Redesigning a minibinder against dTDP-4-dehydrorhamnose 3,5-epimerase

The target is dTDP-4-dehydrorhamnose 3,5-epimerase from Candidatus Shapirobacteria.

Target sequence: MPYTSITETKIKGVFTIQPMVFGDTRGWYLPELEVSELEAAIGIKLGIAQIASSFNTKAGILRGLHYQNPNTQGKLVQAVSGSVLDVAVDVRKDSPTFGQHVAVKLTSQEHNQLWVPPGMAHGYLALEENTRFSYVVTDSVYDPSSEKGINAFDVSLGINWGMTRELIDLKERDLQLPNLKDISLENLL

Starting binder sequence: REEKMREYYPIFRDFADKAEEPFGGDSERYSKIFREGWALLRYAADNLNREEAKEEFEKFYEEVKQ

All structures and effects on binding described here are computed, reflecting how a predicted interface was judged, and none is measured.

Step 1 makes the binder replacements Trp38Ala + Arg42Gln, both in helix 2, and the calculation disfavors the pair. Neither the starting design nor the variant settles reliably on the target, so no contacts explain the difference. The starting design remains the parent sequence, the best so far and the basis for further replacements.

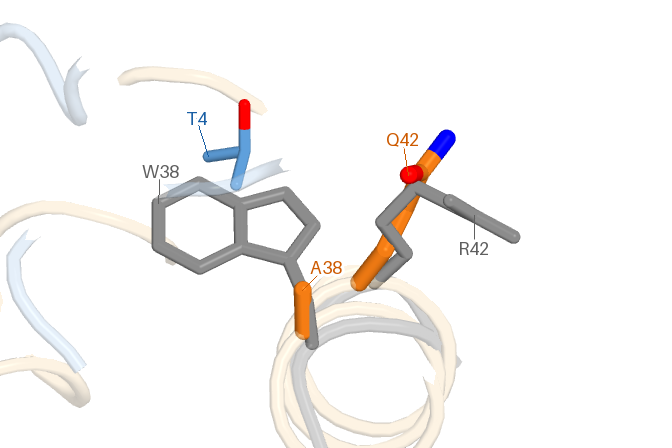
Trp38Ala + Arg42Gln near target Thr4, with the old binder laid onto the new pose, old side chains gray, new ones orange and target residues blue. Here and below, any dashes link polar atoms that lie close in one sampled model; the text follows the consensus of the predictions, so the two can differ.

Step 2, Glu2Gln + Arg42His, is predicted to bind more weakly. It removes an acid from helix 1 and a strong base from helix 2, but the binder's placement stays uncertain and the cause is unclear. Neither replacement is kept.

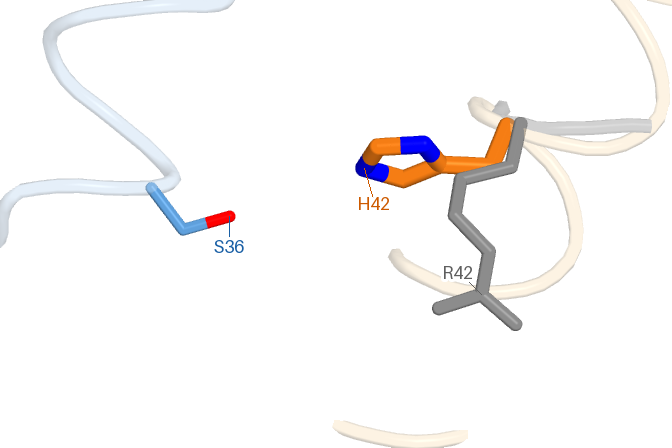
Arg42His near target Ser36, with the old binder laid onto the new pose.

With Arg35Lys in step 3, the modelled interface deteriorates. This helix 2 position keeps its positive charge, and there is still no dependable pose to interpret. Arg35 stays.

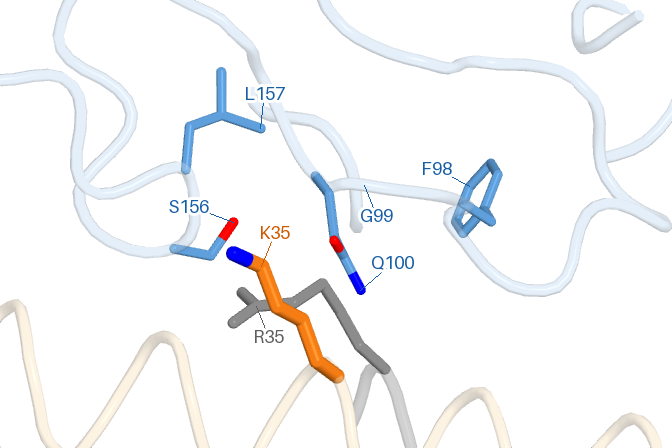
Arg35Lys with target Phe98, Gly99, Gln100, Ser156 and Leu157.

Step 4 combines Arg6Val + Arg42Lys and is disfavored. Valine suits a helix less well than arginine does, which might matter in helix 1, but with docking unresolved neither replacement can be singled out. Both are dropped.

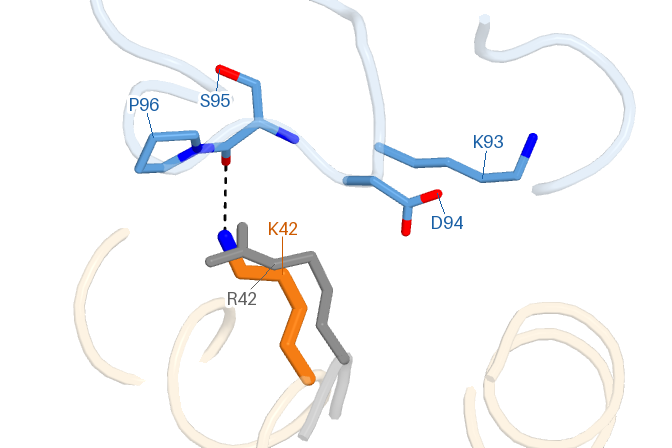
Arg42Lys with target Lys93, Asp94, Ser95 and Pro96.

In step 5, Arg13Trp + Trp38Val is predicted to bind more weakly. Helix 1 gains a large aromatic ring and helix 2 loses one, yet no trustworthy binding mode emerges to account for the result. The parent sequence stands.

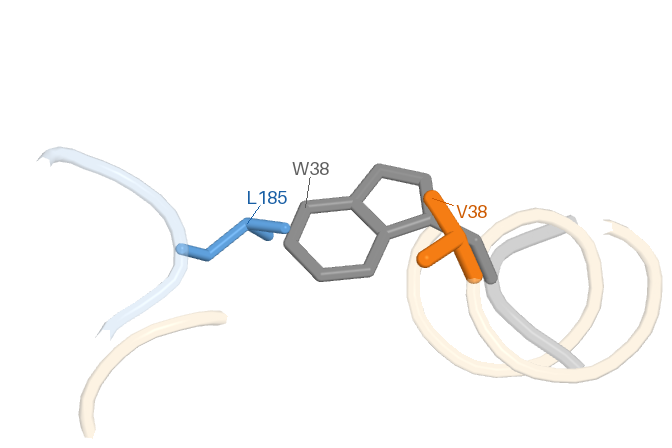
Trp38Val near target Leu185, with the old binder laid onto the new pose.

Step 6 introduces Arg35Phe, and the modelled interface improves. The binder now takes up a well-defined position, with Phe35 lying against target Phe98, Gly99, Ser156 and Leu180. Since neither arginine nor lysine gives such a pose, this uncharged patch probably prefers a neutral side chain, which is less costly to shield from water. The variant becomes the parent sequence.

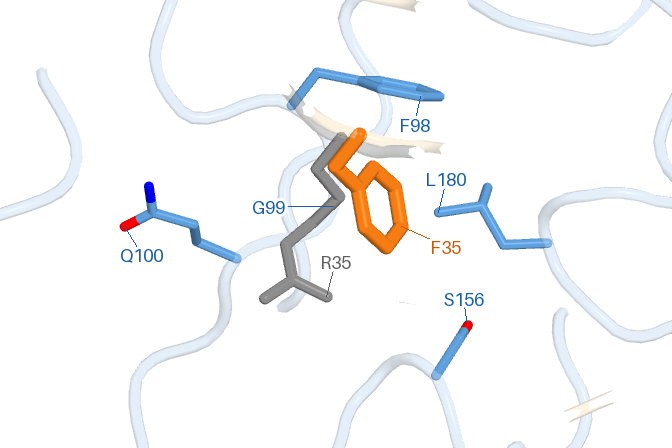
Arg35Phe with target Phe98, Gly99, Gln100, Ser156 and Leu180.

Asp26Glu, in step 7, leaves predicted binding essentially unchanged. Asp26, in a binder loop, only grazes target Val155, and the longer glutamate finds no lasting partner. The position appears peripheral, and Asp26 is retained.

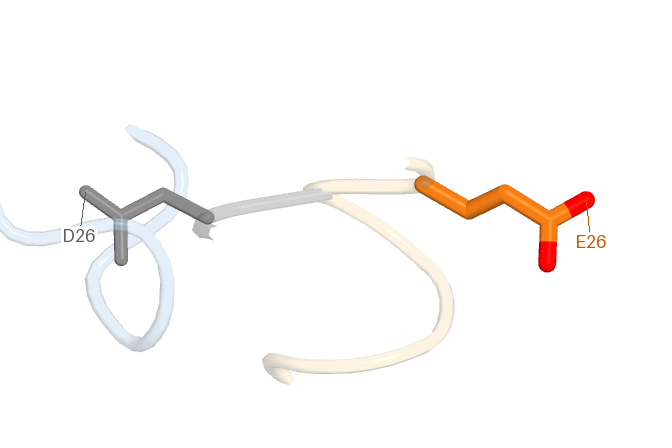
Asp26Glu, with the old binder laid onto the new pose and no target residue near enough to draw.

Step 8 is Arg1Gln, to which the calculation is about indifferent. Arg1, at the binder's N-terminus, just brushes target Asp94, and glutamine loses that touch. Opposite charges seem to add little when they meet so loosely. The replacement is not kept.

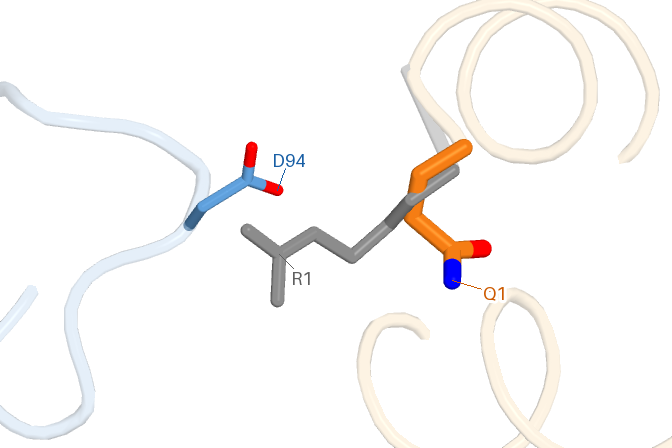
Arg1Gln with target Asp94.

Met5Glu, in step 9, is predicted to bind far more weakly. Met5 in helix 1 rests against target Lys93, whereas with glutamate the binder no longer docks reliably. An acid beside a lysine may look attractive, but much of a lysine side chain is hydrocarbon, and methionine probably supplies nonpolar packing that a carboxylate cannot. Met5 stays.

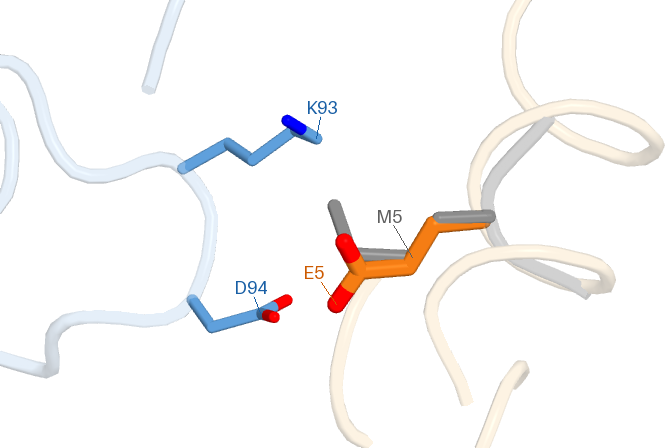
Met5Glu with target Lys93 and Asp94, the variant laid onto the earlier design's pose.

In step 10, Glu2Ala is disfavored. Glu2, about a helical turn from Met5, lies against target Lys93 and forms a salt bridge with it, while alanine makes no stable contact. Losing both reach and charge probably explains the cost, so an acid seems useful here although it is unwelcome at position 5. Glu2 is retained.

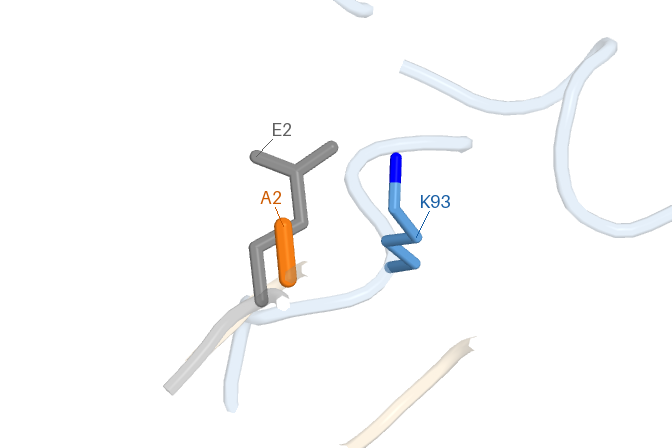
Glu2Ala with target Lys93.

Step 11 pairs Arg1His + Gly37Ala, and the variant is predicted to bind more tightly. His1 hydrogen-bonds to target Asp94, which arginine only skimmed. Ala37, like the glycine, has no persistent target contact, though it may steady helix 2.

The contacts also shift elsewhere. Binder Tyr9 gains hydrogen bonds to the backbone of target Lys181 and Ile183, and binder Ala16 meets Lys181. Meanwhile, Glu2 stops packing against target Lys93, and Phe35 leaves target Phe98 and Gly99. The gain cannot be assigned to either replacement alone, and both enter the parent sequence.

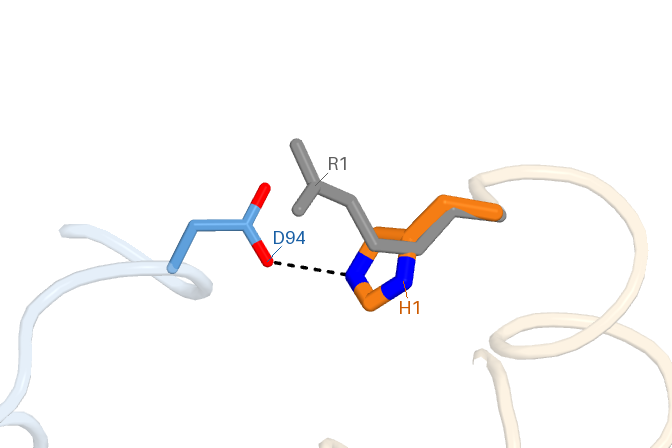
Arg1His with target Asp94, the old binder laid onto the new pose.

With Phe34Tyr + Arg42Glu in step 12, the modelled interface deteriorates sharply. In the parent sequence, Phe34 of helix 2 nestles against target Ser156, Leu180 and Lys181, while Arg42 lies on target Asp94 and hydrogen-bonds to its backbone. The variant loses any well-defined pose. The added hydroxyl may crowd a snug site, the new acid may repel Asp94, or both. The pair is discarded.

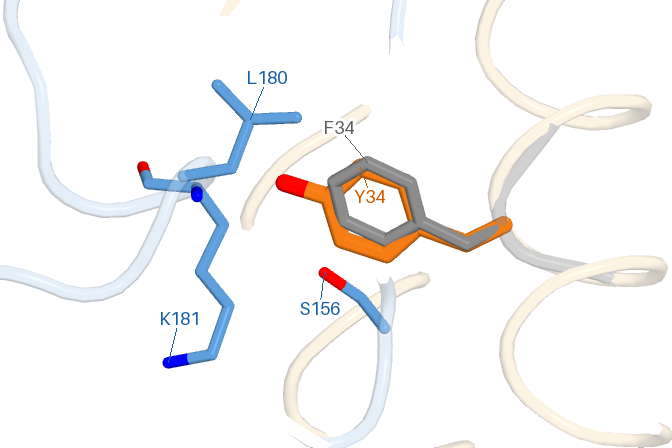
Phe34Tyr with target Ser156, Leu180 and Lys181, the variant laid onto the earlier design's pose.

Step 13, Phe35Gln, is favored by the calculation. By now Phe35 sits against target Pro96, Thr97 and Gln100, and glutamine keeps only the contact with Gln100. Reduced contact does not itself explain a gain, but a neutral amide may suit these fairly polar surroundings better than a ring. What the favored residues at position 35 share is a lack of charge. Gln35 is carried forward.

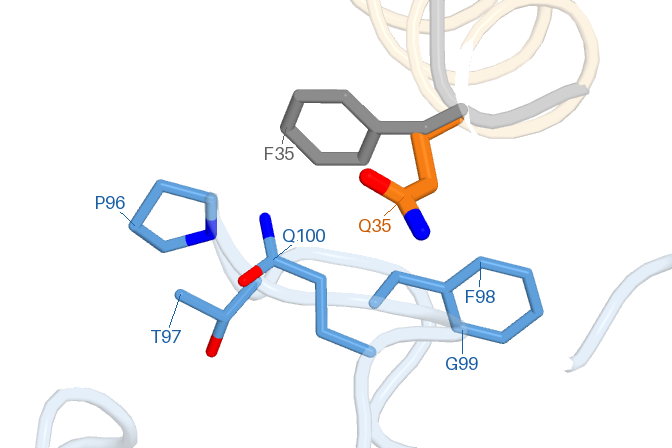
Phe35Gln with target Pro96, Thr97, Phe98, Gly99 and Gln100.

Phe34Trp, in step 14, is predicted to bind much more weakly. Tryptophan keeps the contacts with target Ser156, Leu180 and Lys181 and even reaches Phe98. However, binder Glu20 loses its salt bridge to Lys181, and binder Ser31 comes off Ser156. The larger ring probably props the surfaces apart, so added contact at one position comes at its neighbors' expense. Phe34 stays.

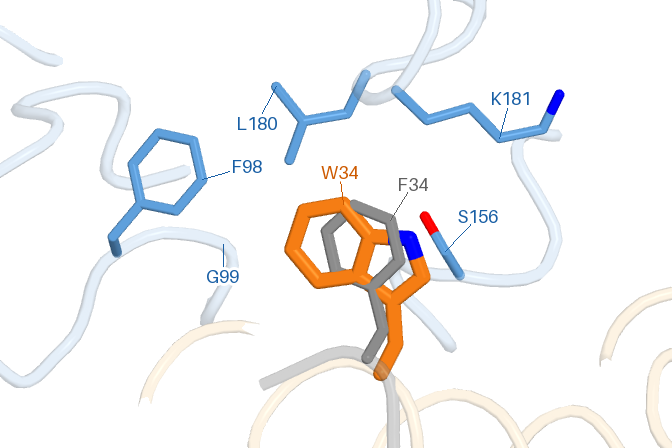
Phe34Trp with target Phe98, Gly99, Ser156, Leu180 and Lys181.

Step 15 makes Tyr9Lys + Pro22Leu, and the modelled interface improves. Lys9 in helix 1 preserves tyrosine's hydrogen bonds to the backbone of target Lys181 and Ile183, where an amino group is a natural donor to carbonyl oxygens. It gives up packing on target Leu185, which binder Met5 now touches. Neither Pro22 nor Leu22 holds a target contact, but removing a proline may stabilize the end of helix 1.

Elsewhere, binder Glu2 again packs against target Lys93. On the debit side, binder Arg13 comes close to the like-charged target Lys181, binder Ala16 leaves that lysine, and binder Arg42 loses its hydrogen bond to Asp94. The separate effects of the two replacements are unknown, and both are kept.

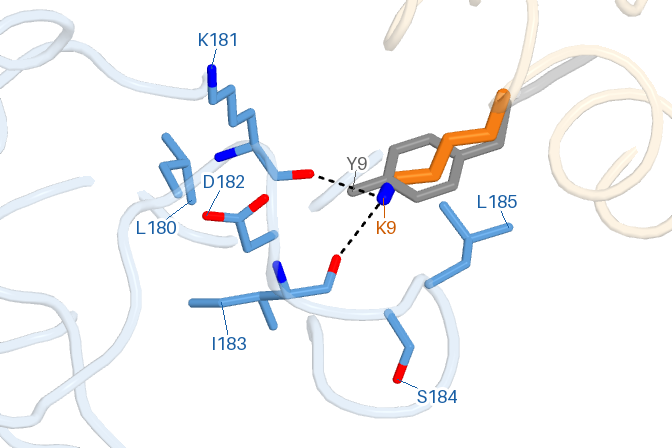
Tyr9Lys with target Leu180, Lys181, Asp182, Ile183, Ser184 and Leu185.

The best design overall carries Arg1His + Tyr9Lys + Pro22Leu + Phe35Gln + Gly37Ala. It has a confidently modelled interface and is predicted to bind far more tightly than the starting design.

Final binder sequence: HEEKMREYKPIFRDFADKAEELFGGDSERYSKIFQEAWALLRYAADNLNREEAKEEFEKFYEEVKQ

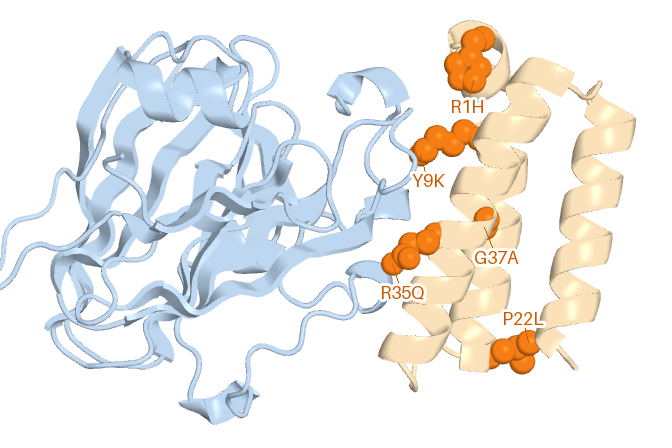
The whole final complex, with the target pale blue, the binder pale orange and side chains that differ from the start as orange spheres.

Against this target, the predictions favor an aromatic core on binder helix 2. Phe34 fits against target Ser156, Leu180 and Lys181. Trp38, never replaced on its own, covers target Lys93, Phe98, Leu185 and Leu188 and hydrogen-bonds to the Lys93 backbone. Binder Ser27, Tyr30 and Ser31 extend this surface over target Val155 and Ser156. Position 35 does best uncharged, with glutamine beside target Gln100.

Along helix 1, the calculations favor nonpolar methionine at position 5, glutamate at position 2 near target Lys93, and a side chain at position 9 that can donate hydrogen bonds to the target backbone. In the final model, binder Asp17 and Glu20 form salt bridges with target Lys181, and binder Arg13 forms one with Asp182. His1 and Arg42 both meet target Asp94. Helix-friendly residues at positions 22 and 37 may help, though each appears only alongside another replacement.

The predictions argue against a ring larger than phenylalanine at position 34, an acid at position 5, trimming Glu2 to alanine and a positive charge at position 35. They also suggest keeping Arg42, with the caveat that every disfavored variant there carries a second replacement.